# Side-chain replacements in an antibody Fv against a phage tail tube assembly chaperone

The target is a phage tail tube assembly chaperone from Limosilactobacillus, possibly a single domain of it.

Target sequence: MEIYVKLFDKKFNVNVTNKVFRETMLAQKAFAEMNNTAGKSDAEIFDTSIAANKQAVNYLKDTLKLTKKQTDALDNMDFDETMSTANYVCYRAMGMSDEQIEAEKEKVAEDPKK

Starting Fv (heavy chain HC, light chain LC, each numbered sequentially): VH: QVQLQQSGAEVKKPGESLKISCEASGYFFRKNYIGWVRQMPGKGLEWMGIININKGKTRYSPPFQGQVTITADRSITTAYLEWSSLKASDTAMYYCARAQVLFSNQSYDPWGQGTLVTVSS VL: DIQMTQSPDSLAVSLGERATINCESSQTLRLGRMPFSYLAWYQQKPGQPPKLLISWGDLRQSGVPDRFSGSGSGTSFTLTISSLQAEDVAVYYCQQSLSGVVTFGQGTRLEIK

Modelled complex:
Amino acid sequence: MEIYVKLFDKKFNVNVTNKVFRETMLAQKAFAEMNNTAGKSDAEIFDTSIAANKQAVNYLKDTLKLTKKQTDALDNMDFDETMSTANYVCYRAMGMSDEQIEAEKEKVAEDPKK
Amino acid sequence: QVQLQQSGAEVKKPGESLKISCEASGYFFRKNYIGWVRQMPGKGLEWMGIININKGKTRYSPPFQGQVTITADRSITTAYLEWSSLKASDTAMYYCARAQVLFSNQSYDPWGQGTLVTVSS
Amino acid sequence: DIQMTQSPDSLAVSLGERATINCESSQTLRLGRMPFSYLAWYQQKPGQPPKLLISWGDLRQSGVPDRFSGSGSGTSFTLTISSLQAEDVAVYYCQQSLSGVVTFGQGTRLEIK
């Protein structure tokens, strides 16, 4: 499947094998865990956020087959934009279209696309 | 530790206006969403709506659309629930809760302590 | 809107025994091929606000004892307490968020037999 990734302004070929599907499910579970803040100290929340970011970077690297240059560039990119991009790739890998993803975002109090 | 502190209990008369508050404190590194939930005496939980504190954008449950106004003050990480004209049927406990939003899924943690609103006839 | 129906309305379970609470939705809570259900479980003790126990159908929240588990998919979901403790006396609610309008089940009251 061909996916346009805004973060890199580039199209990537993603072959959704059983491995990619499993990695996508694991990434989604890890991102859900980042929101699990009950009873955690500020330090624990920071540690969880760092771990989730590392997972997002590794997921993007492996799934998009990023070059070393592209991977290194992630260190200079915005945290929220990186996490959003990893989620977007997950949703596309699970078979959602861009139109379906946008429609889902509108169900929650999110900013308009612009 | 994330905490939500609600304004104190209110005793009002029908027709009066009211604005109750929910102040979020603790660690917040991401977009903040606050939802409001009504619990009438002896009844279950009713979702009223949600606000993105950072952007001010809202979504309401249909029965509450046009009946209440949810607003926020981003500078003090506070959400508000407002009635222009209270009814006796508005007597309830009102909770705010932080929405954990991933994609379009919402789950709520932590919750405020609740604000009891009594509207006497 | 998606209606959420819990069963039973109340139950009594002996200490150390298994408690099972069911929740049914009027339509599927799975979005396409997503691996998760848009379902959460809450515990509300007398005089207290609700507390999130389970998100995404089966993801136990931090600080929640491992005797609590969520299962099910599609339209049928279960909260299980494997070995009931005295502090588990509460009203339990399921909640969906798939439609963008959140709805709760009517609640299930759990007591010690």

All structures and binding outcomes described here come from computation, and none has been measured.

## HC F29N and HC R98W

With HC F29N and HC R98W, the modelled interface deteriorates sharply, and no reliable pose emerges. In the starting design, HC Phe29 in CDR-H1 rests against target Ser49 and Phe79, while HC Arg98 in CDR-H3 hydrogen-bonds to target Thr37. Asparagine offers less nonpolar surface and tryptophan lacks arginine's flexible reach, so either could be responsible.

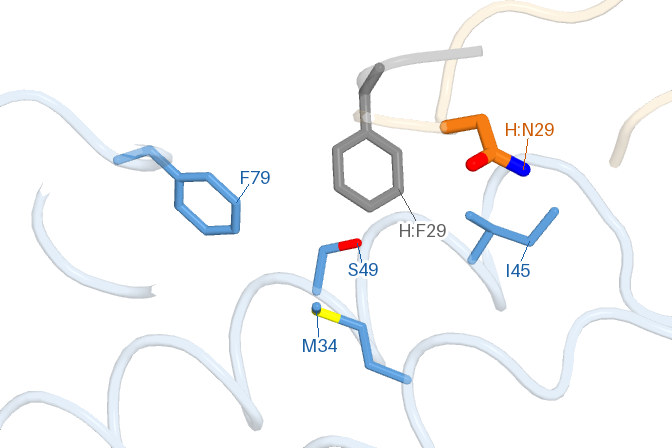
HC F29N, overlaid on the earlier pose, with the old side chain gray, the new one orange, and target Met34, Ile45, Ser49 and Phe79 blue. These views use one predicted model apiece and draw its polar contacts as dashes; the text counts only contacts that most of the models share.

## HC R98T and HC F103E

The variant carrying HC R98T and HC F103E ranks far lower than the starting design and cannot be placed with confidence. HC Phe103 in CDR-H3 normally lies against target Tyr91, Met96, Ile101 and Glu104. Glutamate would bring a charge into this largely hydrophobic patch, beside another acid, and threonine may be too short to reach target Thr37.

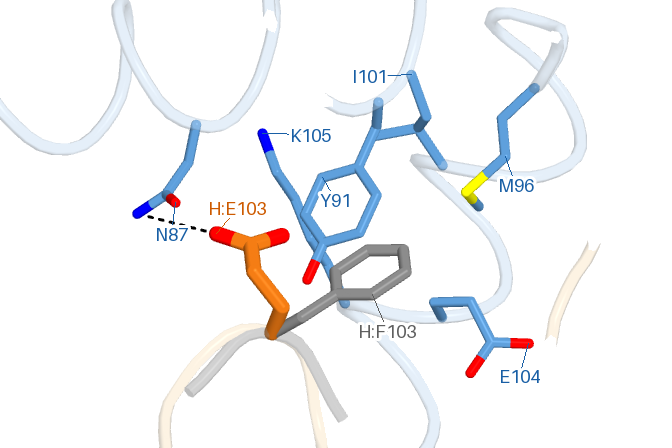
HC F103E among target Tyr91, Met96, Ile101 and Glu104.

## LC S55V

LC S55V gives a poorer predicted binder. Neither serine nor valine at this framework position touches the target consistently, but LC Phe36 loses its contact with target Lys29. The effect may be indirect, and the contacts do not establish its cause.

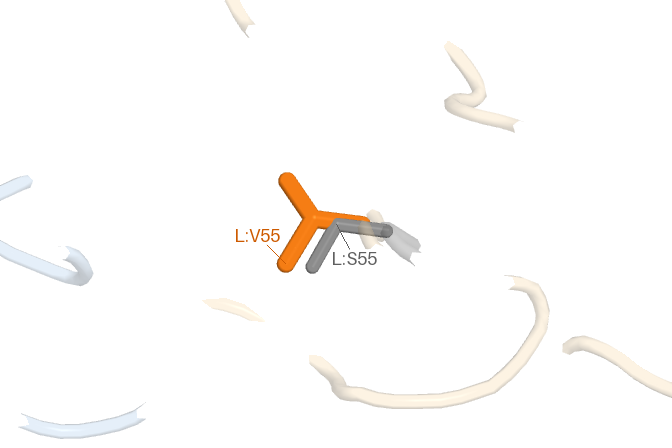
LC S55V, with no target residue near enough to be drawn.

## HC S104H and LC R33Y

Combining HC S104H with LC R33Y is computed to be highly unfavorable, leaving the pose uncertain. HC Ser104 in CDR-H3 hydrogen-bonds to target Glu104, whereas LC Arg33 in CDR-L1 only grazes target Met94. A histidine ring may not fit where the small hydroxyl does, although the tyrosine could also contribute.

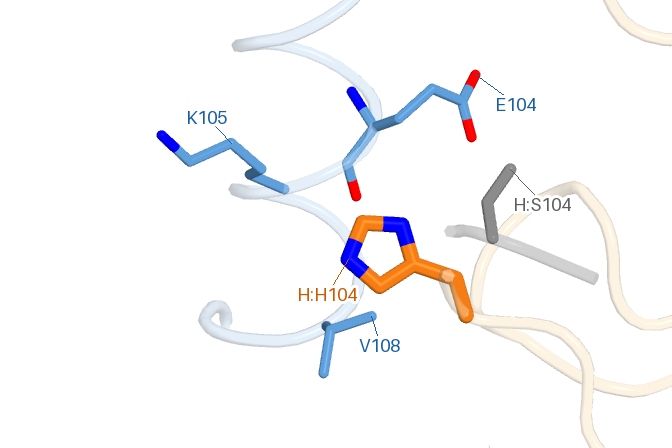
HC S104H beside target Glu104, Lys105 and Val108.

## LC L31N and LC S99E

The modelled interaction gets much weaker with LC L31N and LC S99E, and no dependable complex forms. LC Leu31 in CDR-L1 contacts target Met96 and Glu104, packing that polar asparagine may not reproduce. LC Ser99 in CDR-L3 only brushes target Lys107, and placing an acid near that lysine does not rescue the variant.

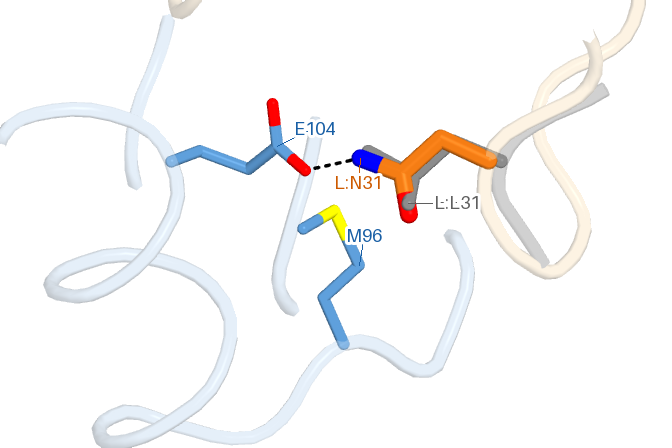
LC L31N beside target Met96 and Glu104.

## HC L102G

HC L102G alone ranks far lower, with no settled binding geometry. HC Leu102 in CDR-H3 sits against Phe31 and Ala32 on a target helix. Glycine removes that packing and adds backbone flexibility, and both probably matter.

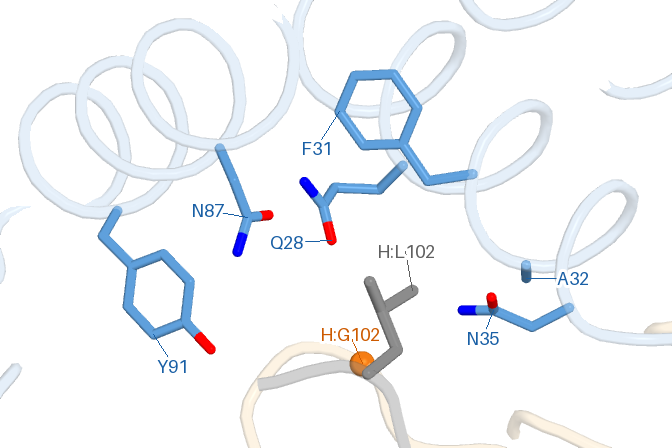
HC L102G near target Gln28, Phe31, Ala32 and Asn35.

## HC Y33N

HC Y33N makes a much poorer predicted binder whose placement is unresolved. HC Tyr33 in CDR-H1 hydrogen-bonds to Glu110 in the target's C-terminal tail. Asparagine can also donate hydrogen bonds, but probably lacks the necessary reach and the ring's supporting bulk.

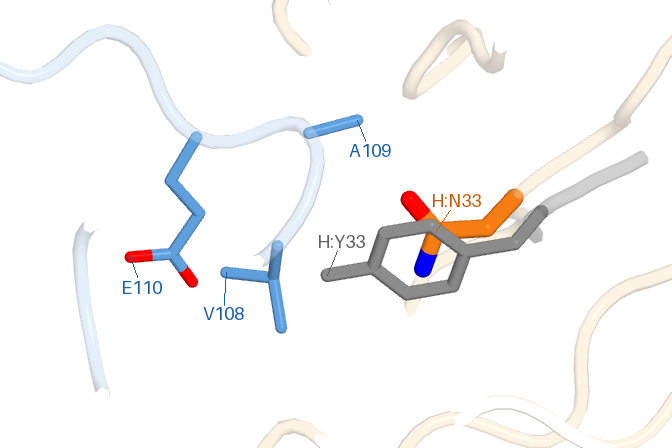
HC Y33N near target Val108, Ala109 and Glu110.

## HC N52M

After HC N52M, the modelled interface deteriorates severely and yields no trustworthy pose. HC Asn52 in CDR-H2 hydrogen-bonds to the backbone of target Ala109. Methionine cannot supply an equivalent bond, and its length may crowd the tail. The starting design remains the best design so far.

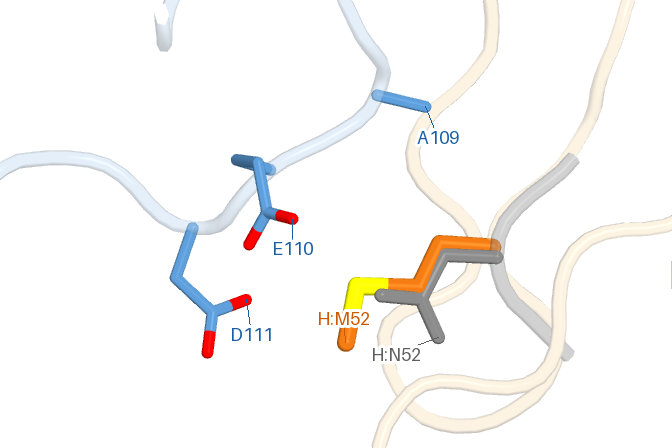
HC N52M, overlaid on the earlier pose, near target Ala109, Glu110 and Asp111.

## HC L102H and LC F36Y

With HC L102H and LC F36Y, the modelled interface improves, and both replacements are carried forward. HC His102 keeps leucine's contact with target Phe31 and adds hydrogen bonds to target Gln28 and Asn35. Its polar ring plausibly suits a surface where amides flank a hydrophobic residue.

In CDR-L1, LC Tyr36 only skims target Gln28, whereas phenylalanine lay against both Gln28 and Lys29. HC Arg30 trades target Met34 for Asp80, while HC Phe29 loses target Ser49 and LC Leu31 loses target Met96. Histidine looks the likelier source of the gain, but this variant does not separate the two replacements.

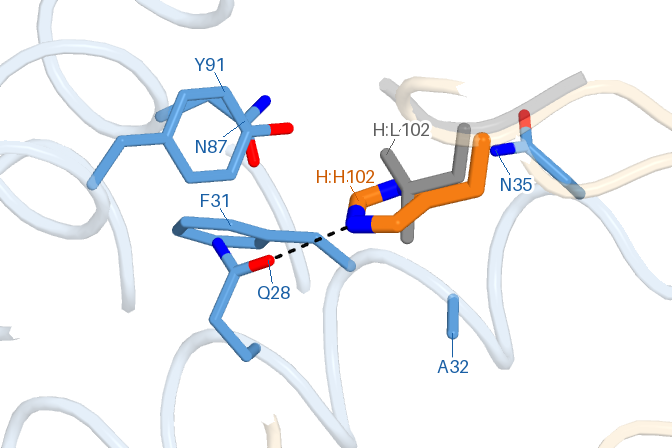
HC L102H among target Gln28, Phe31, Ala32 and Asn35.

## LC Q61T

LC Q61T ranks higher than the best design so far and is retained. At this CDR-L2 position, glutamine makes only glancing contact with target Asn36 and Ala38, while threonine packs against Ala38. HC Gln100 also gains hydrogen bonds to target Asn36 and the Ala38 backbone, suggesting that the compact side chain lets this target loop settle against both chains.

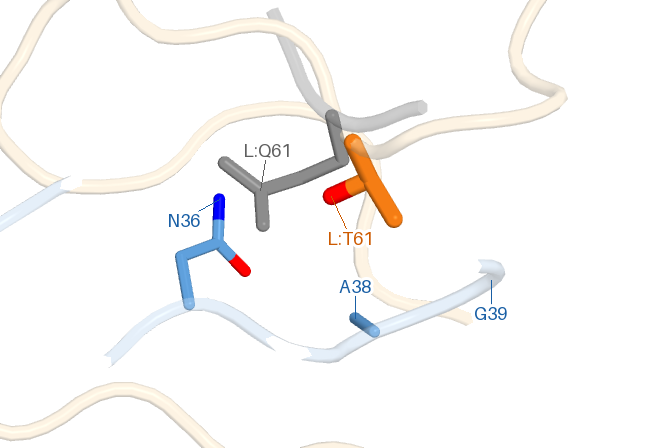
LC Q61T beside target Asn36, Ala38 and Gly39.

## HC S104T and LC S55K

HC S104T together with LC S55K is computed to be strongly unfavorable, and the pose becomes unreliable. In the best design so far, HC Ser104 hydrogen-bonds to target Glu104, and LC Ser55 now does so to target Asn36. Threonine keeps a hydroxyl but adds a branch, and lysine is much longer, so crowding at either site is possible.

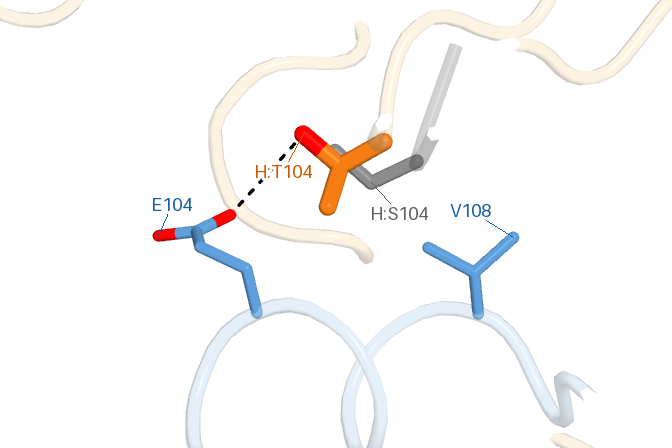
HC S104T beside target Glu104 and Val108.

## HC H102L

The reversion HC H102L makes the modelled interaction much weaker. Leucine still covers target Phe31 and Ala32, but the hydrogen bonds to Gln28 and Asn35 disappear. HC Gln100 also loses its bonds to target Asn36 and Ala38, and LC Pro35 leaves target Gln28, although LC Leu31 regains target Met96. This single replacement shows that histidine matters in the current background, probably by supporting the surrounding polar network.

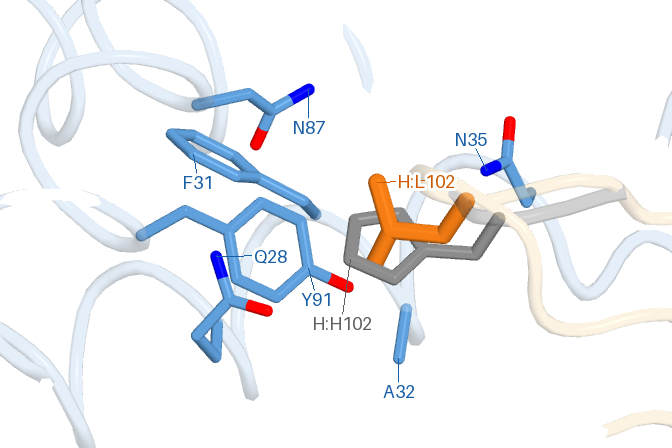
HC H102L among target Gln28, Phe31, Ala32 and Asn35.

## HC R59Q and HC H102F

The variant with HC R59Q and HC H102F is a poorer predicted binder. In CDR-H2, HC Gln59 preserves arginine's hydrogen bond to the target Lys107 backbone but not its packing. HC Phe102 contacts target Phe31, Asn35 and Asn87 without histidine's hydrogen bonds, and HC Tyr33 loses contact with target Val108. A ring alone seems insufficient at HC position 102, though the two effects cannot be separated.

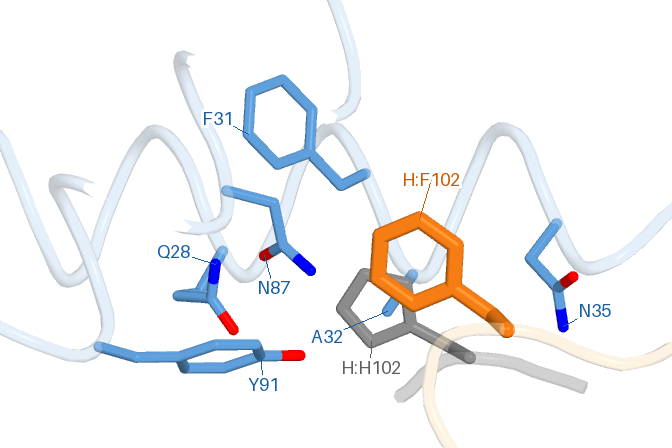
HC H102F among target Gln28, Phe31, Asn35 and Asn87.

## HC R59K

HC R59K ranks about level with the best design so far and is not adopted. Lysine retains the packing against target Lys107 but loses the backbone hydrogen bond, while HC Phe29 gains contact with target Ile45. That bond therefore appears dispensable.

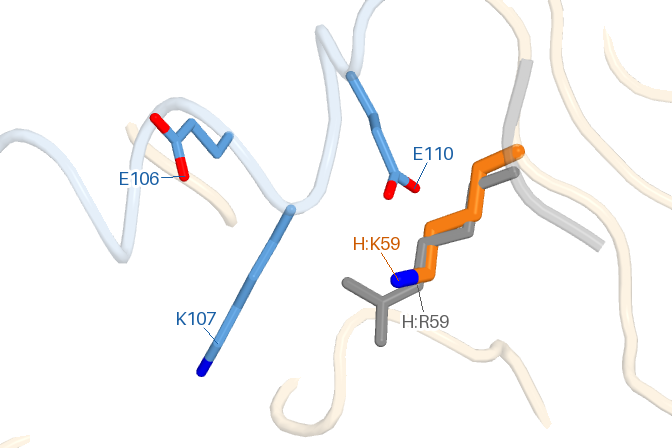
HC R59K near target Glu106, Lys107 and Glu110.

## HC K55Y and LC L59F

Introducing HC K55Y and LC L59F gives a better predicted binder, and both are kept. In CDR-H2, HC Tyr55 packs against target Asp111, where lysine formed a salt bridge. In CDR-L2, LC Phe59 lies against target Ala32 and Glu33, where leucine touched Asn36.

LC Tyr36 gains a hydrogen bond to target Gln28, and LC Ser62 gains a backbone-to-backbone bond with target Ala38. HC Arg59 loses its bond to target Lys107, and HC Tyr33 and HC Phe103 lose contact with target Val108 and Lys105, respectively. Broader aromatic surfaces may outweigh these losses, but neither replacement can be credited alone.

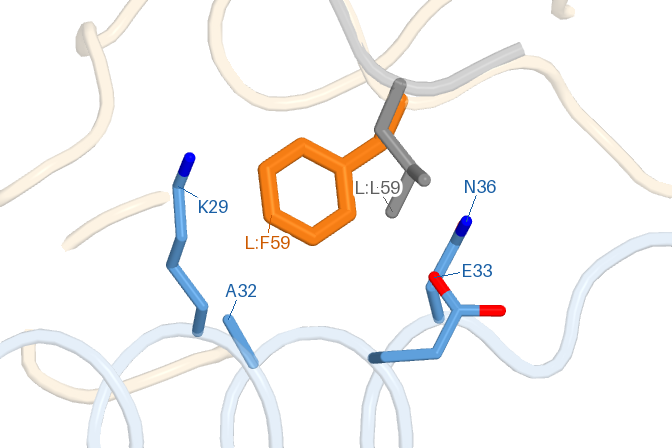
LC L59F beside target Lys29, Ala32, Glu33 and Asn36.

## HC Y33W and LC Y36V

HC Y33W with LC Y36V ranks lower. HC Trp33 exchanges tyrosine's hydrogen bond to target Glu110 for packing there and a bond to the Val108 backbone. LC Val36 makes no lasting contact, giving up tyrosine's bond to target Gln28 and packing on Ala32, probably because it is too short.

HC Gln100 bonds to target Thr37 in place of HC Arg98, and HC Tyr55 reaches target Pro112. LC Met34 and LC Phe59 lose target Tyr91 and Glu33, respectively. Either replacement could contribute to the decline.

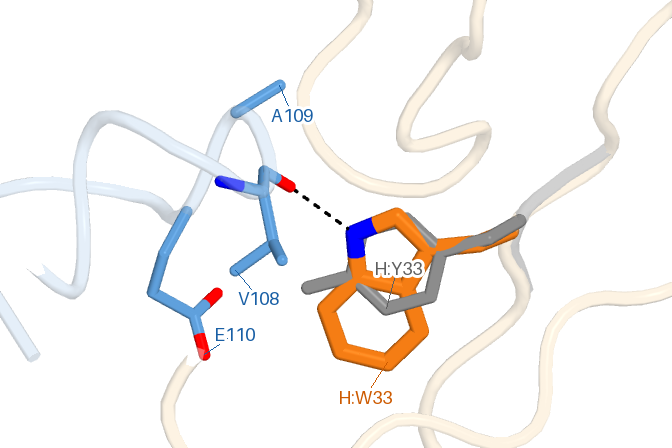
HC Y33W near target Val108, Ala109 and Glu110.

## Final design and target preferences

The best design overall carries HC K55Y, HC L102H, LC F36Y, LC L59F and LC Q61T. It ranks far higher than the starting design, and its interface is predicted with confidence.

Final sequence: VH: QVQLQQSGAEVKKPGESLKISCEASGYFFRKNYIGWVRQMPGKGLEWMGIININYGKTRYSPPFQGQVTITADRSITTAYLEWSSLKASDTAMYYCARAQVHFSNQSYDPWGQGTLVTVSS VL: DIQMTQSPDSLAVSLGERATINCESSQTLRLGRMPYSYLAWYQQKPGQPPKLLISWGDFRTSGVPDRFSGSGSGTSFTLTISSLQAEDVAVYYCQQSLSGVVTFGQGTRLEIK

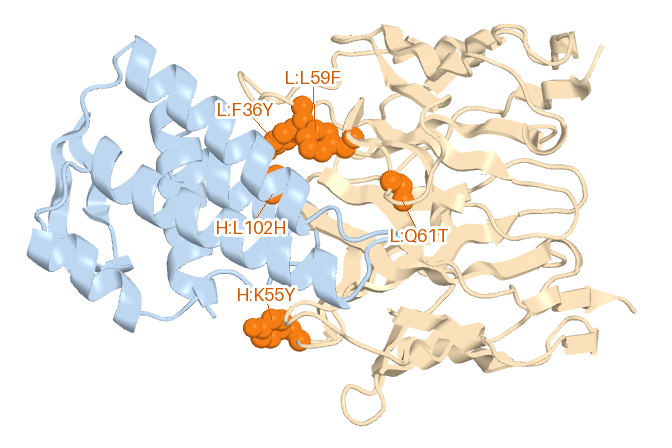
The final complex, with the target pale blue, the binder pale orange, and side chains that differ from the start as orange spheres.

Along the target helix from Gln28 to Asn35, the predictions favor rings that combine packing with hydrogen bonding. The clearest case is HC His102, accompanied by LC Tyr36, with LC Phe59 adding nonpolar cover. The adjoining target loop, Asn36 to Ala38, suits compact LC Thr61 and the polar HC Arg98 and HC Gln100.

On the target's later helices, the modelled interface uses hydrophobic HC Phe103 against Tyr91, Met96 and Ile101, and small HC Ser104 against Glu104. At the target's tail, the predictions favor keeping HC Tyr33 and HC Asn52, while HC position 59 accepts arginine or lysine.

The predictions disfavor glycine or a return to leucine at HC position 102, asparagine at HC 33, methionine at HC 52 and valine at LC 55. Evidence from paired replacements is less certain, but it argues against making HC Phe29, HC Phe103 or LC Leu31 polar, replacing HC Arg98, enlarging HC Ser104 or shortening LC Tyr36.